# Minibinder swaps against a Corynebacterium tRNA adenosine deaminase-associated protein

Target (possibly one domain of the protein): MEDEGTGVSFAVTVAYGENAWQVRSFRDDFTDPQVAVDAVRNLRSEGAAFALLCVDDDYFVIVRPHPARDMFLLSDATMAVDDDFAADILDELEADVPDLDPEELDDIDGWPDGDFDVLEDLGLSEEVLGVLADDQEAWPSEQLMRIAEELGFGEELAEATGLER

Starting binder, 84 residues: HNHSSSESEEIKKELEKNKAKAERIKRRIQYRDEVYAKLQAKLAAAKEPAKKAKLRREMELVEELANELEERLKEVEEEIKELQ

The predicted pose of the binder on its target:
């Protein structure tokens, strides 16, 4: 429990510019979805930019500001039952928190919810991202590394976070 | 296992948990197979070489993820056999 529940937390911005990916850590205590939104906006990137959040290796969030509305993908919507930050992400999506009792959580797998097309224009289709986020046997940090490898910034993510490739 | 009734009840609970887990894994494999079939149809309709290459990479990834679940399913099914 201790080894798994407290192991891996990080928040990174990911931006593509000048033919390279740039991955940078930022401070996020996972209490307000706007922190990541602002971190990405403050890059003032002319190219693609988004954030990856790994919350205690319990779930991940992809955050991508857009002029029309900010986009989010939450890797495990069932976390919102007991985790206020996950619930706030679902609020941003105008999605309902799953109607589950704590006992029911023990007997089910989680499921992702949100904007599955969040990275589609960058080459990661909603079909593939949906499958990657559905992989509940993998740790969230491993899911994020797999996403990074598909988009070509796996080395940069490993460097910024200390993850193994 | 043919031990005490308390131990037998614990084994029965573990068996039911593993059977439920196997069914969840099977549904997740089916989802990946459906995605693979969708990508395969897109590949058959695609004309541009770059789009074809992208779809092939996506299909390979989905297949890999399905294979990982197949291996996990085998492990769970072996555990079910050991509990019976």

The site on this tRNA adenosine deaminase-associated protein was largely acidic. The target's Asp109, Glu127, Asp134, Asp135, Glu137 and Glu150, along with the basic Arg146, surrounded a hydrophobic patch of Val128, Val131 and Leu132. The binder laid two helices against it.

Nothing was measured in a lab: all structures and outcomes were computed. Each round applied swaps to the working design, the best binder up to that point.

## Round 1: R28Q

R28Q against the working design was a tie in predicted binding. Arg28, on the binder's first helix, had formed salt bridges with the target's Asp109 and Asp134 and backbone hydrogen bonds with Gly110 and Asp134. The shorter, neutral glutamine only grazed that region. Those bonds were apparently dispensable, but the swap was not kept.

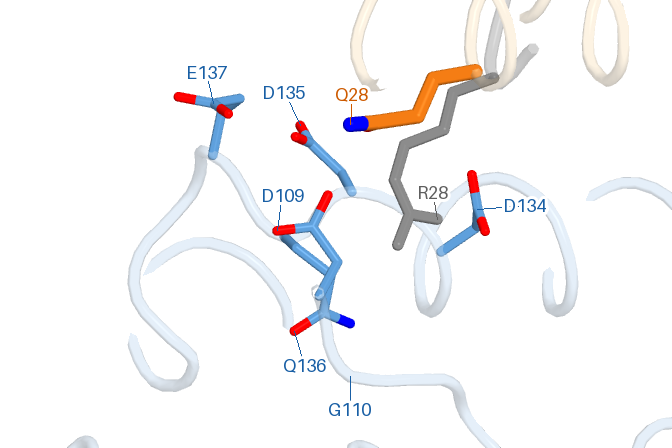
R28Q near target Asp109 and Asp134, with the old side chain gray, the new one orange and target residues blue. Dashes in these pictures mark polar contacts in a single prediction; the description keeps to bonds found in a majority of the models.

## Round 2: Y31L, K42Y, E68W

One would expect the Y31L, K42Y, E68W variant to bind about as tightly as the working design. On the first helix, Leu31 gave up the tyrosine's packing against target Gly130 and Val131, and Tyr42 lost the lysine's salt bridge to target Glu127. On the second, Trp68 removed a negative charge beside target Asp135 and hydrogen-bonded to Glu137. Gains and losses may have cancelled, and the working design stayed.

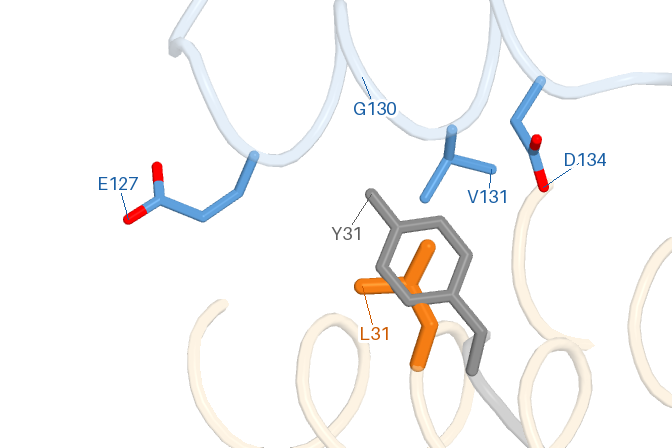
Y31L with target Gly130, Val131 and Asp134.

## Round 3: E58Q

What E58Q produced was tighter predicted binding. Glu58, on the binder's second helix, had packed against target Val128 and hydrogen-bonded to Ser125. Gln58 kept the packing and bonded to target Glu150 instead. The binder's Arg57 also gained a salt bridge to Glu150, and its Leu39 settled against Val128.

An amide can donate a hydrogen bond to a carboxylate that a glutamate would repel, which probably explains the gain. This variant became the working design.

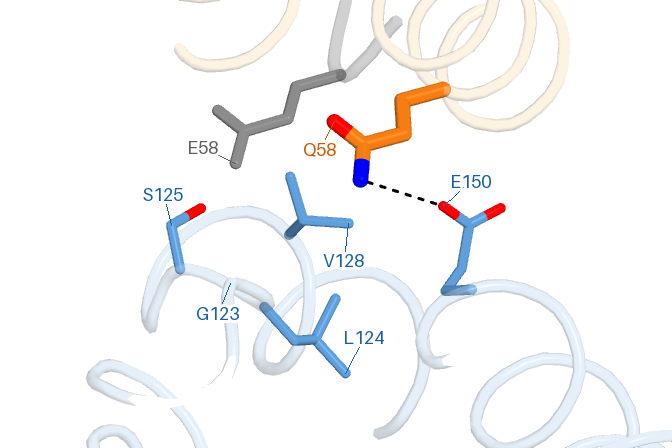
E58Q with target Ser125, Val128 and Glu150.

## Round 4: R24P, L39F, Q58M

The combination of R24P, L39F and Q58M was predicted to impair binding severely. Arg24 had rested on target Ile108, whereas Pro24 made no lasting contact and put a poor helix former in the first helix. Phe39 still packed against target Val128. Met58 touched both Val128 and Glu150 but could not replace the glutamine's hydrogen bond. A distorted helix, extra bulk or the missing bond could each have contributed, and all three swaps were dropped.

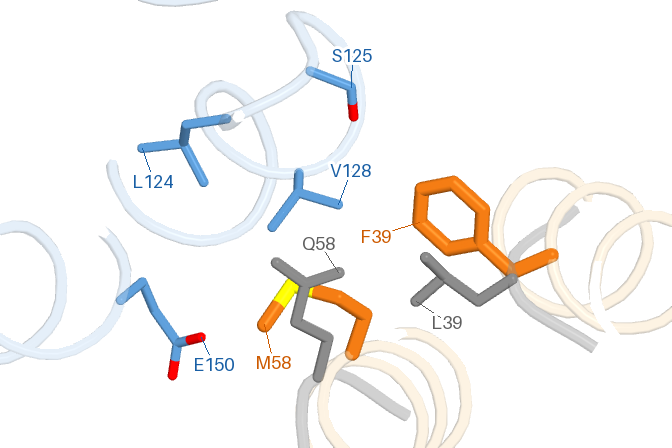
Q58M and L39F with target Val128 and Glu150.

## Round 5: L39R

L39R against the working design gave a large predicted advantage to the working design. Leu39 had packed against target Val128, but the arginine variant could not be placed reliably on the target, so its contacts were unknown. A long, charged side chain plausibly suited this hydrophobic spot poorly, despite the acids nearby. Leucine stayed.

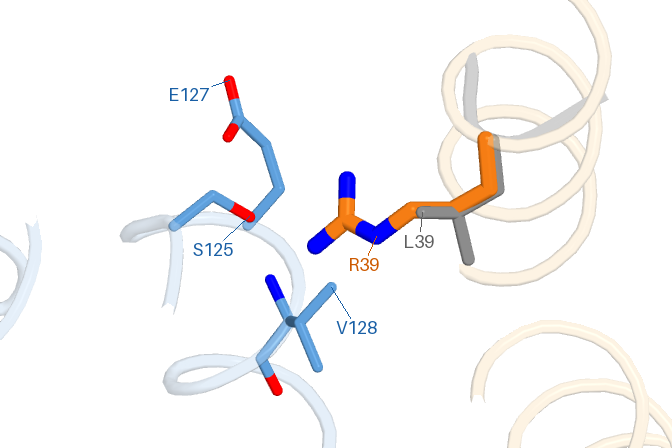
L39R, laid onto the earlier design's pose, with target Ser125, Glu127 and Val128.

## Round 6: R24Q, R28L, Y31K

With R24Q, R28L and Y31K, one would expect much the same binding as before. Gln24 lost the arginine's contact with target Ile108, and Leu28 lost the salt bridges to target Asp109 and Asp134. Lys31 exchanged the tyrosine's packing on Val131 for its own salt bridge to Asp134, perhaps compensating. As in round 1, Arg28 appeared replaceable. None of the swaps was carried forward.

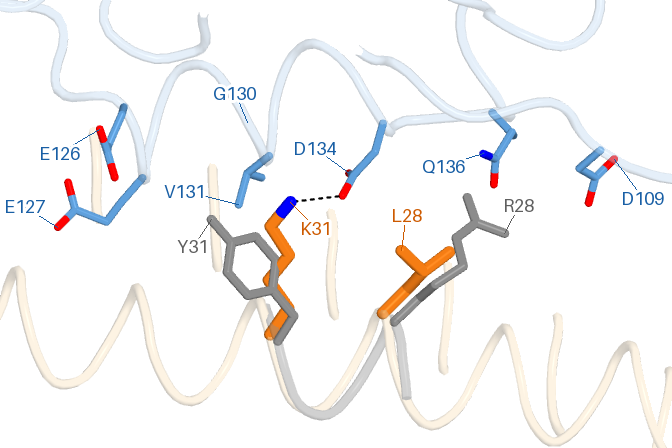
R28L and Y31K with target Asp109, Val131 and Asp134.

## Round 7: R32H, L61I, E68K

Together, R32H, L61I and E68K produced stronger modelled binding. His32 gave up the arginine's salt bridge to target Asp134 but packed against both that residue and Val131. Ile61 made only glancing contact where leucine had leaned on target Leu132 and Arg146. Lys68 turned a like-charge encounter with target Asp135 into a salt bridge. The binder's Val62 and Leu65 also closed onto Val131.

The charge reversal and added hydrophobic packing were both reasonable explanations, though no swap was tested alone. All three entered the working design.

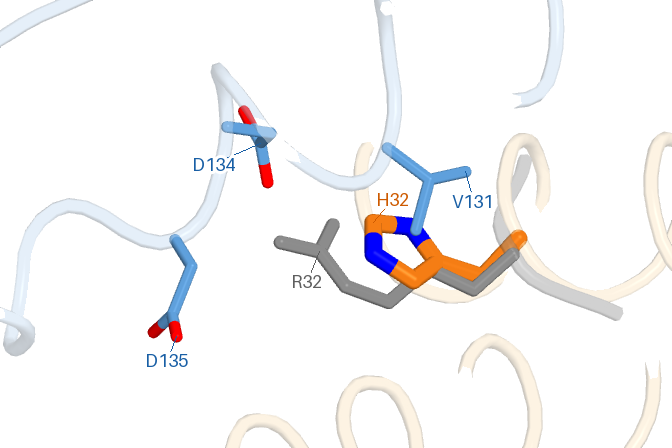
R32H with target Val131, Asp134 and Asp135.

## Round 8: E64R

E64R was predicted to weaken binding. Glu64, on the binder's second helix, had formed a salt bridge with target Arg146, and the swap put two positive charges side by side instead. The local partner seemed to matter more than the site's overall acidity. Glutamate was retained.

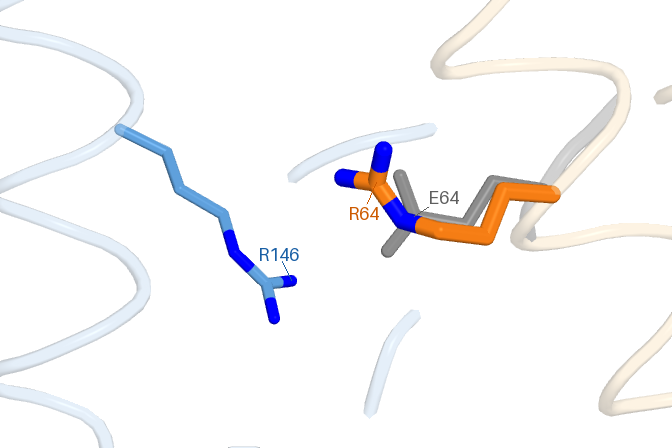
E64R with target Arg146.

## Round 9: S4E

S4E and the working design came out level in computed binding. Position 4 lay at the start of the binder's first helix, where neither serine nor glutamate had a steady target contact. The swap was not adopted.

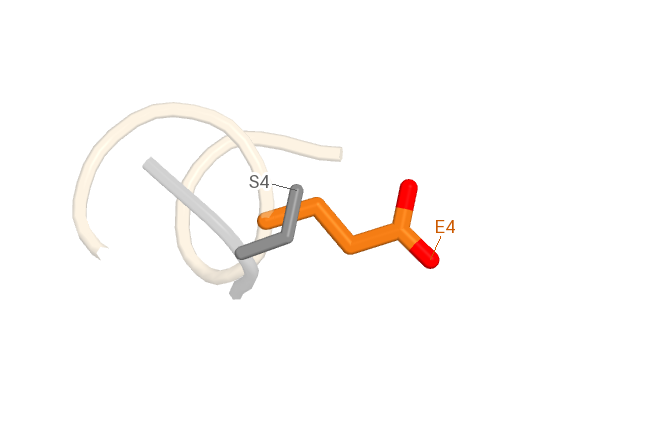
S4E, with no target residue close enough to draw.

## Round 10: R56Q

The R56Q variant would be expected to hold the target about as tightly as the working design. Although its neighbor Arg57 reached target Glu150, the binder's position 56 made no consistent contact as either arginine or glutamine. The working design was unchanged.

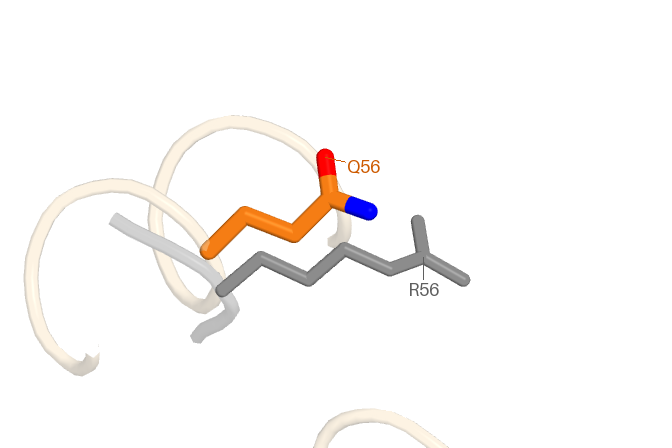
R56Q, with no target residue in range.

## Round 11: R24W, H32F, L65M

What R24W, H32F and L65M produced was far weaker predicted binding. Arg24 no longer had a steady target contact, and Trp24 added one with target Trp111. Phe32 kept the histidine's partners, target Val131 and Asp134, while Met65 kept the leucine's, Val131 and Asp135. The binder's Tyr31 lost its packing on Val131, but it had also done so in earlier ties. The contacts did not explain so large a drop, and the set was discarded.

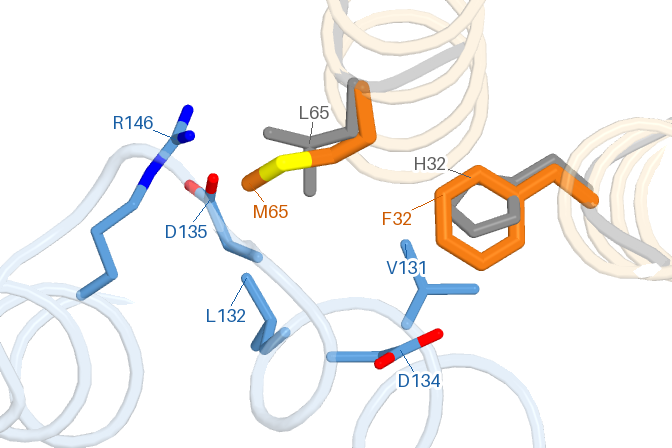
L65M and H32F with target Val131, Asp134 and Asp135.

## Round 12: H1S, D33N, V76A

H1S, D33N and V76A did not appreciably move predicted binding. They sat at the binder's N-terminus, first helix and second helix, respectively, and none engaged the target before or after. Elsewhere, the binder's Arg28 and Arg72 gained packing on target Asp109 and Glu137, to no evident benefit. The swaps were left out.

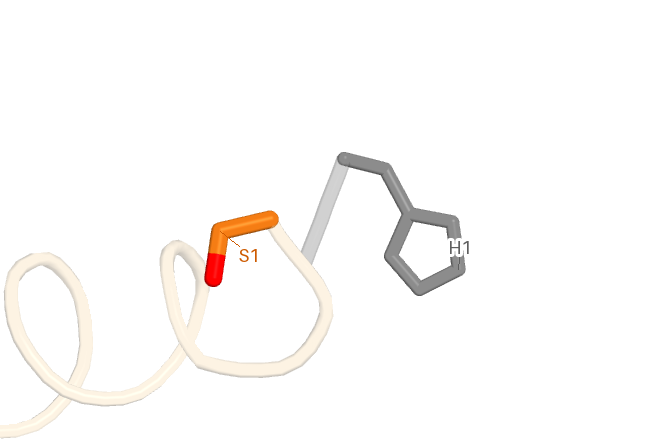
H1S, with the old binder laid onto the new pose and no target residue close enough to draw.

## Round 13: A53E

A53E against the working design was a predicted draw. Neither alanine nor glutamate at this position in the binder's second helix held a target contact, so the added charge presumably had little to repel. Alanine stayed.

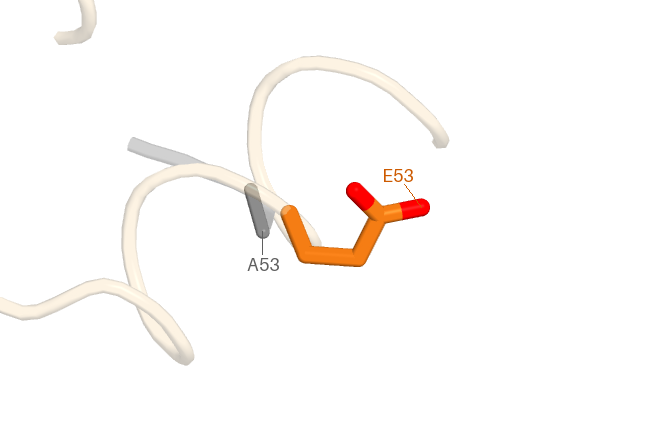
A53E, with no target residue near enough to show.

## Round 14: E48S

One would expect E48S to leave binding about where it was. Residue 48 sat in the loop between the binder's helices and had no stable target contact in either form. The swap was not kept.

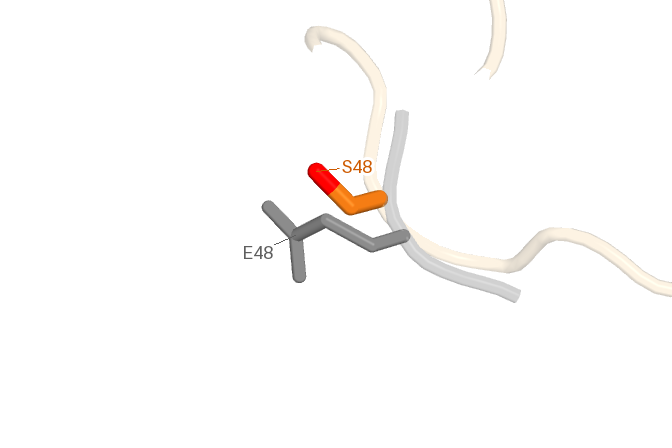
E48S, with no target residue within drawing distance.

## Round 15: R57N, L65E, L69K

R57N, L65E and L69K yielded much weaker modelled binding. Asn57 reduced the arginine's salt bridge with target Glu150 to a hydrogen bond. Glu65 gained a salt bridge to target Arg146, but placed a negative charge against Val131 and Asp135, where leucine had packed. Lys69 bonded to target Asp134, which leucine had only brushed, while the binder's Arg28 lost its bridge to Asp109 and its backbone bond to Asp134.

An acid on the hydrophobic patch was a plausible cause, though it was not isolated. The working design stood.

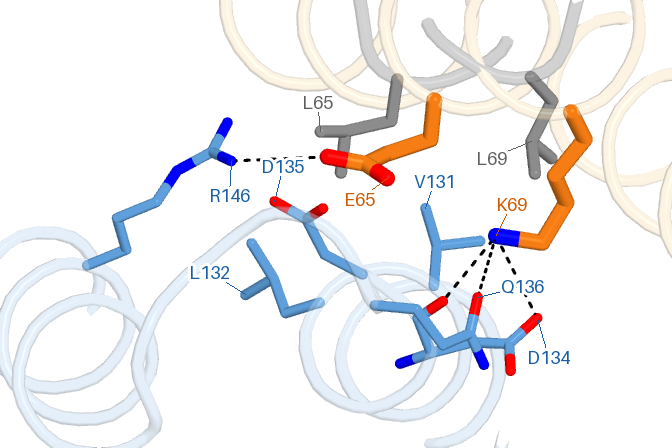
L65E and L69K with target Val131, Asp134, Asp135 and Arg146.

## The resulting design

The best design overall came from round 7 and carried R32H, E58Q, L61I and E68K. It was predicted to bind far better than the start, with a confidently modelled interface.

Final binder: HNHSSSESEEIKKELEKNKAKAERIKRRIQYHDEVYAKLQAKLAAAKEPAKKAKLRRQMEIVEELANKLEERLKEVEEEIKELQ

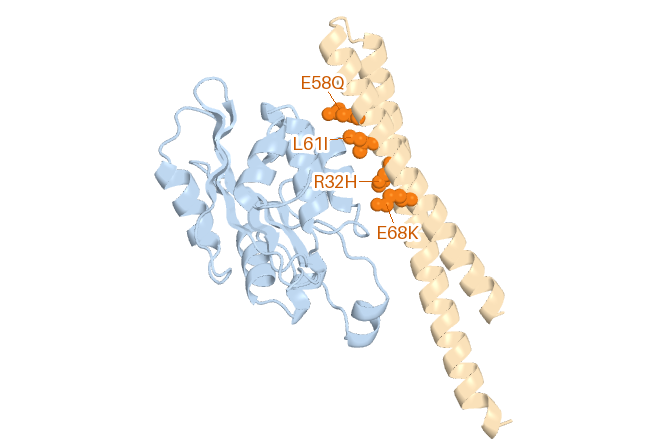
The whole final complex, with the target pale blue, the binder pale orange and side chains that differ from the start as orange spheres.

## What this target wants

The predictions favored uncharged packing over the target's two valines: binder Leu39 and Gln58 on Val128, and His32, Val35, Val62 and Leu65 on Val131. The clearest support for an individual swap was at position 58, where an amide able to bond to target Glu150 outperformed an acid.

Around that patch, they favored charges matched to the nearest target residue. Binder Glu64 paired with Arg146, the only one of these salt bridges shown to matter by a single swap. Arg57 paired with Glu150 and Lys68 with Asp135. Binder positions 28 and 31 accepted several substitutions despite their contacts, and changes away from the interface made little difference.

The predictions argued against arginine at binder positions 39 and 64. Proline at 24, larger aromatics at 24, 32 or 39, methionine at 58 and replacements for Leu65 also deserve caution, although each appeared only alongside other swaps.